User: The target is a bacterial DUF190 domain-containing protein.
Target sequence: MAIKATFFLPQRDNDGRDLTSEINAVQEECFVAFGGWTLMGYFKGVWRMESGVRQTDVSAVYMVILEEVDLPLLEAILKRFKAKTTQEAIFLEVVQNVDIRFL
Starting nanobody, numbered sequentially rather than by an antibody scheme: QVQLQESGGGLVQAGGSLRVSCAASGRTSSIYVMAWFRQAPGKEREFLAAMYRDWLEKYGDSVRGRFTISRDYAKNSVDLQLDGLRPEDTAVYYCAASTRLSLRTGESYFDYWGQGTQVTVSS

Predicted starting complex, target first:
Amino acid sequence: MAIKATFFLPQRDNDGRDLTSEINAVQEECFVAFGGWTLMGYFKGVWRMESGVRQTDVSAVYMVILEEVDLPLLEAILKRFKAKTTQEAIFLEVVQNVDIRFL
Amino acid sequence: QVQLQESGGGLVQAGGSLRVSCAASGRTSSIYVMAWFRQAPGKEREFLAAMYRDWLEKYGDSVRGRFTISRDYAKNSVDLQLDGLRPEDTAVYYCAASTRLSLRTGESYFDYWGQGTQVTVSS
């Protein structure tokens, strides 16, 4: 069954370090595993960190289409990004049981 | 072209342990998944474990908790540690490799296969 997944990758870590190389690695793994990815845009977000501090960032928003069996692979890819970039959390939205057609 | 060679099979008493190894050679840069299967006489080939890249593992239900897949960088191999062995674990153990990065475990998703190594567990 096909799944549509949407995830956000921040452009900078909390210390302001550019995360372009880590994002490129996610893109490559998504291409290899799922055949591609779509960059949907860049969005400004604000959230409360575990410390209580307000965090403002710009994130790249990606969409991938994958088979349900491969969802743990996407989660592993994002967990590696999280670990390499010391993020507290990575947003992932999963929509299951979608009717996806390519015309 | 990828060649897979298993080693480490043999005879072991029930409750014992054994380590089987799979060395890959040839054009290995296109290999994303290394896996272990087994086949007992008269049975279908059974998925045991897989290593996806070097950072994700998956186990078959029948062996979870007893078998451990790992990469040995010194030997450039993917190994399966077989612990708590039982007579029903007796089988030919096969290494397989895939050029596709997917969690599918059916035999048809693996492009390369080794010749197998016999593991025999006595009572």
């Amino acid at each position: 069954m096909a799944i549509k997944a949407t995830f956000f990758l921040p452009q900078r870590d909390n210390d302001g370090r550019d995360l372009t190389s880590e994002i490129n690695a996610v893109q490559e793994e998504c291409f290899v595993a799922f055949g591609g990815w779509t960059l949907m845009g860049y969005f400004k977000g604000v959230w409360r960190m575990e410390s209580g501090v307000r965090q403002t960032d710009v994130s790249a928003v990606y969409m991938v289409i994958l088979e349900e069996v491969d969802l743990p692979l996407l989660e592993a890819i994002l967990k590696r990004f999280k670990a390499k970039t010391t993020q507290e959390a990575i947003f992932l939205e999963v929509v299951q049981n979608v009717d996806i057609r390519f015309l | 072209q990828v060649q897979l060679q298993e080693s480490g099979g043999g005879l072991v008493q029930a409750g014992g342990s054994l380590r089987v190894s799979c060395a890959a050679s040839g054009r290995t840069s296109s290999i994303y998944v290394m896996a272990w299967f087994r086949q007992a006489p008269g049975k279908e080939r059974e998925f045991l474990a897989a290593m996806y890249r070097d950072w994700l593992e998956k186990y078959g239900d029948s062996v979870r908790g007893r078998f451990t897949i790992s990469r040995d960088y010194a030997k450039n191999s993917v190994d399966l540690q077989l612990d708590g062995l039982r007579p029903e674990d007796t089988a030919v153990y096969y290494c397989a490799a895939s050029t596709r990065l997917s969690l599918r475990t059916g035999e048809s998703y693996f492009d390369y296969w080794g010749q197998g190594t016999q593991v025999t567990v006595s009572s």

Expert: All structures and outcomes here are computed predictions, not laboratory measurements.

User: What happens with Leu101 to Phe and Ser102 to Lys in the binder's CDR3?

Expert: This variant is predicted to bind far worse. In the starting design, Leu101 rests against the target's Val32, Ala33 and Leu73, and Ser102 hydrogen-bonds to its Asp70. The variant cannot be placed reliably. Both side chains grow, so crowding is plausible, but neither can be singled out.

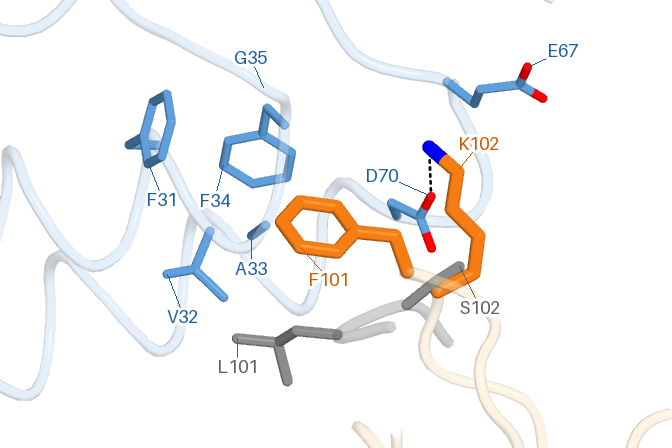
Leu101 to Phe and Ser102 to Lys near target Val32, Ala33 and Asp70, with old side chains gray, new ones orange and target residues blue. Here and below, any dashes link polar atoms that lie close in one sampled model; some don't hold up in repeat predictions, and the text doesn't count them.

User: What about Leu101 to Met alone?

Expert: It is inferior to the incumbent by the score. Met reaches the same target residues, Val32, Ala33 and Leu73, so the contacts do not explain the drop. Its more flexible chain may cost more to hold still while adding nothing new.

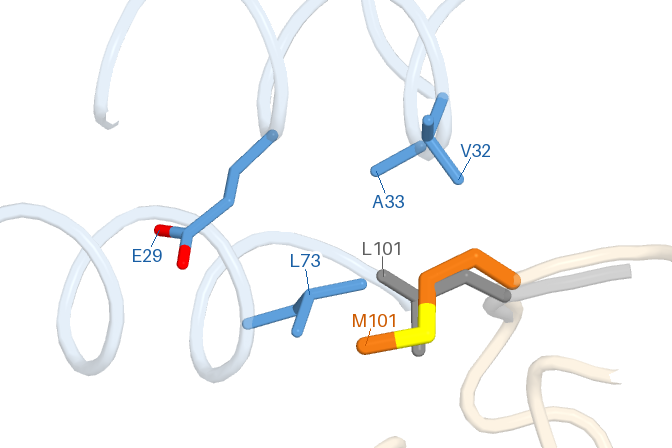
Leu101 to Met beside target Glu29, Val32, Ala33 and Leu73.

User: And Trp55 to Phe, in CDR2?

Expert: The substitution is predicted to be very harmful. The binder's Trp55 lies across the target's helical Leu73, Ala76, Ile77 and Arg80, whereas the Phe variant has no dependable binding position. A single ring probably covers too little of this surface, and it lacks the indole's hydrogen-bond donor.

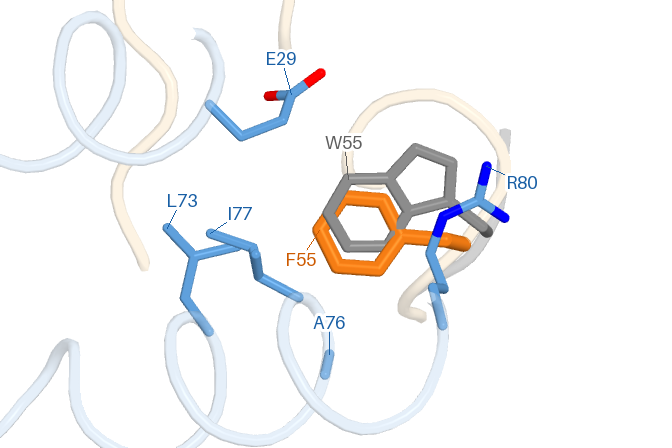
Trp55 to Phe, overlaid on the earlier pose, with target Leu73, Ala76, Ile77 and Arg80.

User: How does Ser102 to Phe fare?

Expert: It is predicted to destabilize the complex greatly. Phe cannot supply the hydroxyl that Ser offers the target's Asp70, and no trustworthy arrangement emerges. The likely problem is a bulky, nonpolar ring where a small polar group meets a carboxylate.

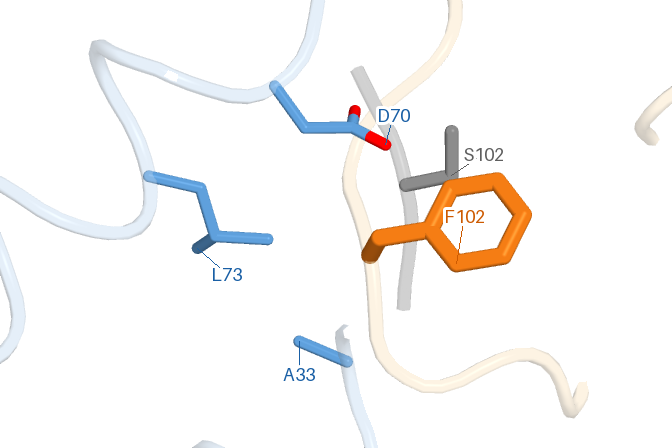
Ser102 to Phe, overlaid on the earlier pose, near target Ala33, Asp70 and Leu73.

User: What does Leu103 to Ile do in CDR3?

Expert: Predicted binding is much worse. The binder's Leu103 nestles against the target's Val69, Asp70, Pro72 and Leu73, and its backbone hydrogen-bonds to Asp70. With Ile, the placement becomes uncertain. Although equal in size, Ile branches closer to the backbone, which may disturb the loop shape supporting that bond.

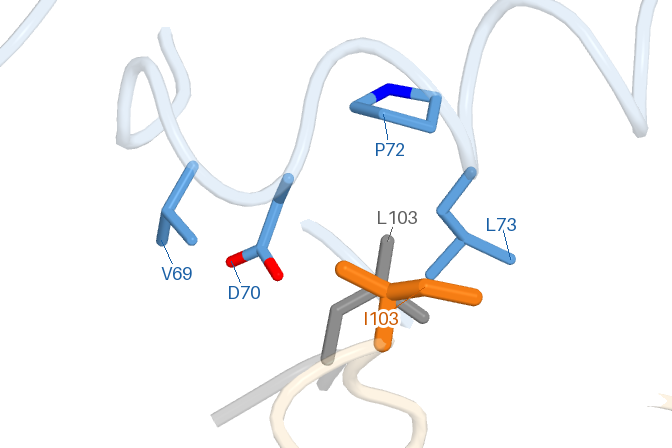
Leu103 to Ile beside target Val69, Asp70, Pro72 and Leu73.

User: Suppose Arg53 to Leu in CDR2 comes with Ser102 to Gly.

Expert: By the score, that pair is inferior. The binder's Arg53 forms a salt bridge with the target's Glu29, which Leu merely leans on, and Gly102 only grazes Asp70. Elsewhere, the binder's Trp55 and Leu56 lose touch with Leu73, and Leu103 no longer rests against Asp70. Either lost polar interaction could contribute.

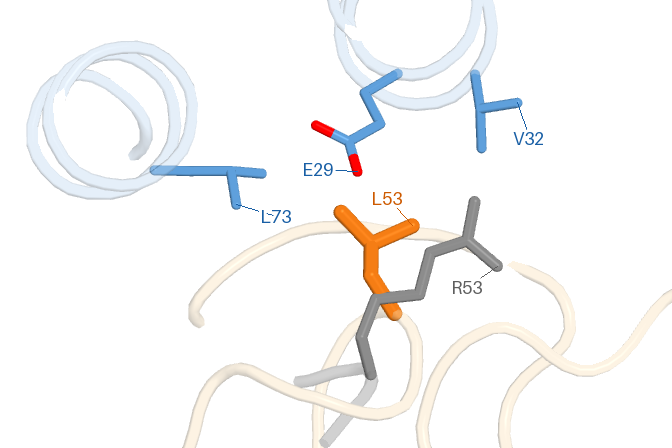
Arg53 to Leu near target Glu29, Val32 and Leu73.

User: How about Leu56 to Thr in CDR2 with Leu103 to Lys?

Expert: Together they are predicted to be severely harmful. The binder's Leu56 sits against the target's Leu73 and Ala76, while Leu103 covers the patch around Pro72. The variant yields no credible complex. Both substitutions bring polar groups to largely nonpolar surface, a possible cause, though their effects cannot be separated.

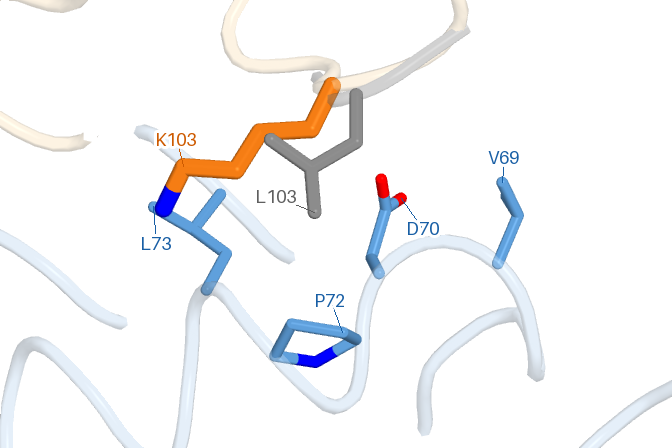
Leu103 to Lys, overlaid on the earlier pose, with target Val69, Asp70, Pro72 and Leu73.

User: And Tyr32 to Phe in CDR1 with Leu103 to Gln?

Expert: This variant is far inferior by the score. The binder's Tyr32 touches the target's Val32 in the incumbent, but the variant's position is too uncertain to read contacts from. Phe drops a hydroxyl, and Gln's amide may be a poor match for the target's Pro72 and Leu73. Either could be responsible.

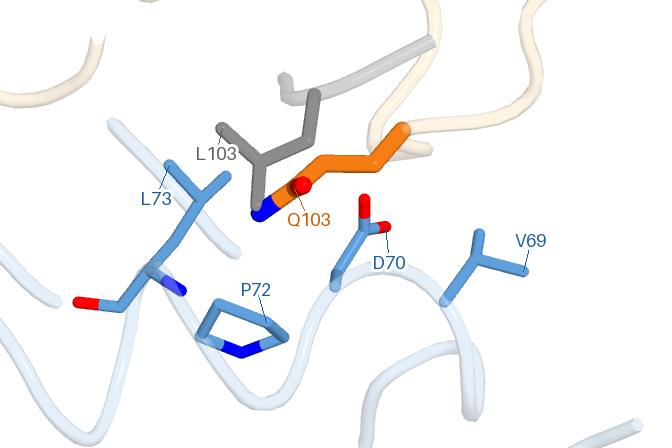
Leu103 to Gln beside target Val69, Asp70, Pro72 and Leu73.

User: What comes of Tyr32 to Lys with Arg104 to Lys in CDR3?

Expert: The pair is predicted to be harmless, leaving things about level, and the starting design remains the incumbent. The binder's Lys32 still touches the target's Val32. Lys104 keeps Arg's contact with Val69 and adds a salt bridge to Glu67, on a target strand. That bridge brings no net gain, perhaps because exposed charges are already well satisfied by water, or because the substitutions offset each other.

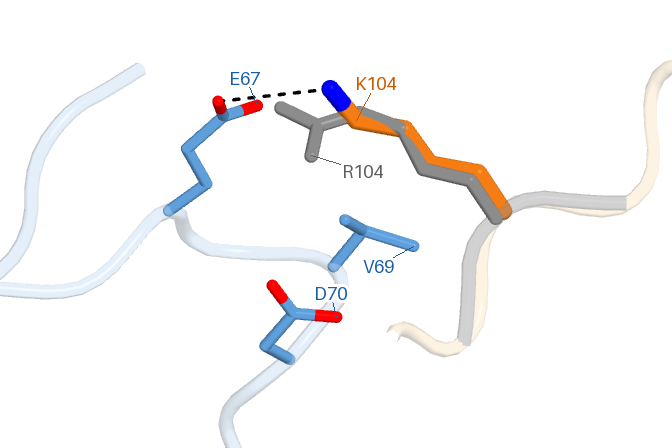
Arg104 to Lys near target Glu67, Val69 and Asp70.

User: What about Tyr32 to His with Leu103 to Trp?

Expert: This variant is predicted to bind better and becomes the incumbent, carrying both substitutions forward. The binder's His32 keeps the contact with the target's Val32. Trp103 retains the backbone hydrogen bond to Asp70 and lies on Pro72 and Leu73, giving up Leu's close fit against Val69 and Asp70. The binder's Arg53 now reaches Val32, while Trp55 and Leu56 leave Leu73. A broad ring may suit the proline surface, but the credit belongs to the pair.

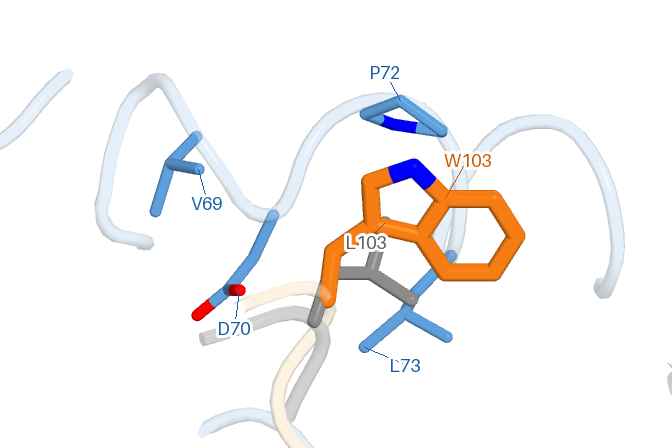
Leu103 to Trp beside target Val69, Asp70, Pro72 and Leu73.

User: On that background, what does Leu101 to Tyr do?

Expert: It is predicted to stabilize the complex, and this variant takes over as the incumbent. Tyr101 keeps Leu's contacts with the target's Val32, Ala33 and Leu73, and also extends to Glu29, touching it and forming a hydrogen bond. The binder's Trp55 gains its own hydrogen bond to Glu29. Tyr seems to suit a nonpolar patch with an acidic rim, offering a ring for one and a hydroxyl for the other.

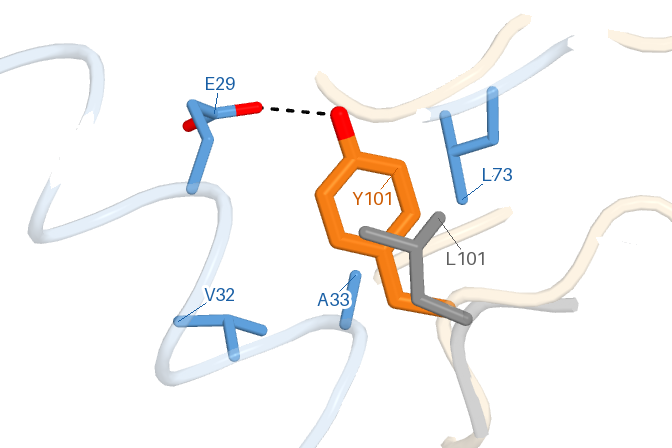
Leu101 to Tyr beside target Glu29, Val32, Ala33 and Leu73.

User: How do His32 to Asp and Ser102 to Arg fare?

Expert: They are predicted to destabilize the complex severely. No reliable model shows what replaces the binder's His32 contact with the target's Val32, or Ser102's bond to Asp70. Arg could complement Asp70 in charge but may be too long, while Asp32 brings negative charge toward an acidic helix. The blame cannot be divided.

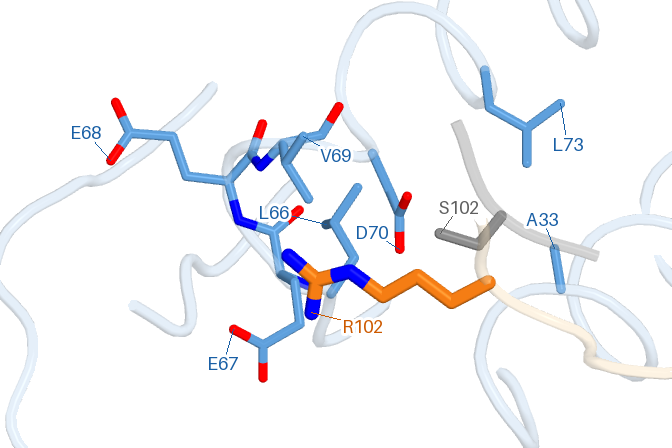
Ser102 to Arg, overlaid on the earlier pose, near target Ala33, Glu67, Asp70 and Leu73.

User: And Ser102 to Leu by itself?

Expert: The variant is predicted to bind far worse, with no well-defined place on the target. Like Phe, Leu adds bulk and removes the hydroxyl that bonds to the target's Asp70. These single substitutions suggest that the position needs something small and polar.

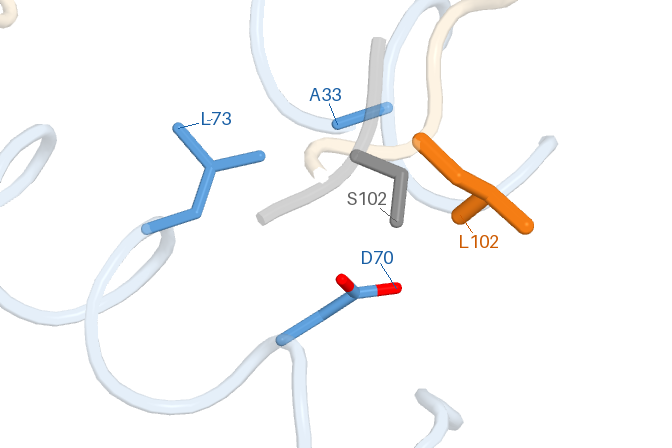
Ser102 to Leu, overlaid on the earlier pose, near target Ala33, Asp70 and Leu73.

User: What happens with Trp103 to Ala?

Expert: That substitution is predicted to be harmful. Ala103 preserves the backbone hydrogen bond to the target's Asp70 but loses the contacts with Pro72 and Leu73. This isolates the Trp side chain and suggests that covering those residues matters. Ala still docks where Ile did not, albeit on a different background, so shape probably counts alongside size.

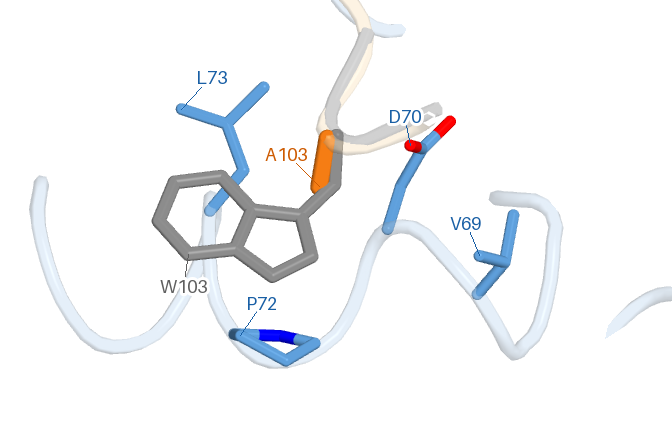
Trp103 to Ala beside target Val69, Asp70, Pro72 and Leu73.

User: What about Tyr101 to Trp with Ser102 to Pro?

Expert: By the score, the variant is greatly inferior, and its position on the target is unresolved. It removes the hydroxyls that bond to the target's Glu29 and Asp70. Trp may also overfill Tyr's space, and Pro restricts the backbone, so either could upset CDR3.

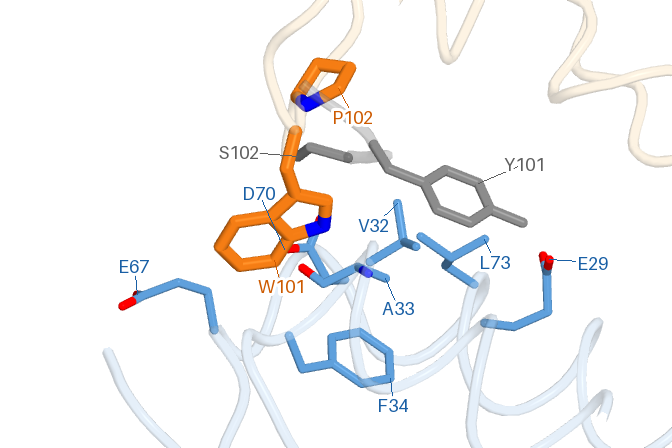
Tyr101 to Trp and Ser102 to Pro, overlaid on the earlier pose, near target Glu29, Val32, Ala33 and Asp70.

User: And Tyr101 to Leu with Arg104 to Lys?

Expert: Predicted binding is much worse. Leu101 still meets the target's Val32, Ala33 and Leu73 but loses Glu29, and the binder's Trp55 loses its hydrogen bond there too. Lys104 again touches Val69 and bridges to Glu67, without making up the difference. Losing Tyr probably contributes, given its earlier predicted benefit alone, but a cost from Lys cannot be excluded.

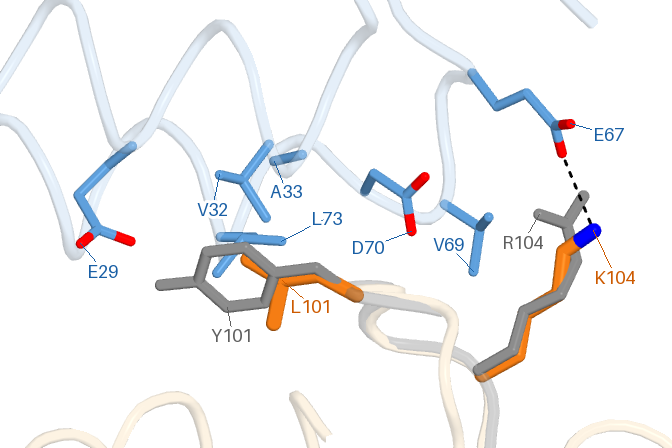
Tyr101 to Leu and Arg104 to Lys with target Glu29, Val32, Ala33, Glu67, Val69 and Leu73.

User: Which design is best overall?

Expert: The one carrying Tyr32 to His, Leu101 to Tyr and Leu103 to Trp. It is far superior to the start by the score, though its predicted interface is only moderately confident.
Final sequence: QVQLQESGGGLVQAGGSLRVSCAASGRTSSIHVMAWFRQAPGKEREFLAAMYRDWLEKYGDSVRGRFTISRDYAKNSVDLQLDGLRPEDTAVYYCAASTRYSWRTGESYFDYWGQGTQVTVSS

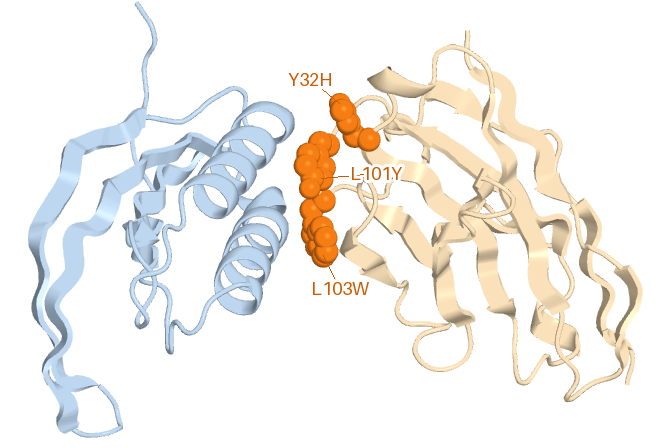
The whole final complex, with the target pale blue, the binder pale orange and side chains that differ from the start as orange spheres.

User: What does this target want from a binder?

Expert: The predictions favor aromatic cover for its nonpolar helical surface, with polar partners for Glu29 and Asp70.

In the binder's CDR3, they favor Tyr101, which spans the target's Val32, Ala33 and Leu73 and bonds to Glu29; a small, hydroxyl-bearing Ser102 facing Asp70; and Trp103 over Pro72 and Leu73, its backbone also bonding to Asp70. In CDR2, they favor the large indole of Trp55 against Ala76, Ile77 and Arg80, with a hydrogen bond to Glu29. Arg53's salt bridge to Glu29 and Leu56's contact with Ala76 look worth keeping, though neither is tested alone. Binder positions 32 and 104 appear more tolerant, and an added salt bridge to Glu67 shows no benefit.

The predictions argue against bulk at binder position 102, a smaller ring at 55, Met or Leu in place of Tyr at 101, and Ile or Ala at 103. Lys and Gln at 103 also look unpromising, although that evidence comes only from paired substitutions.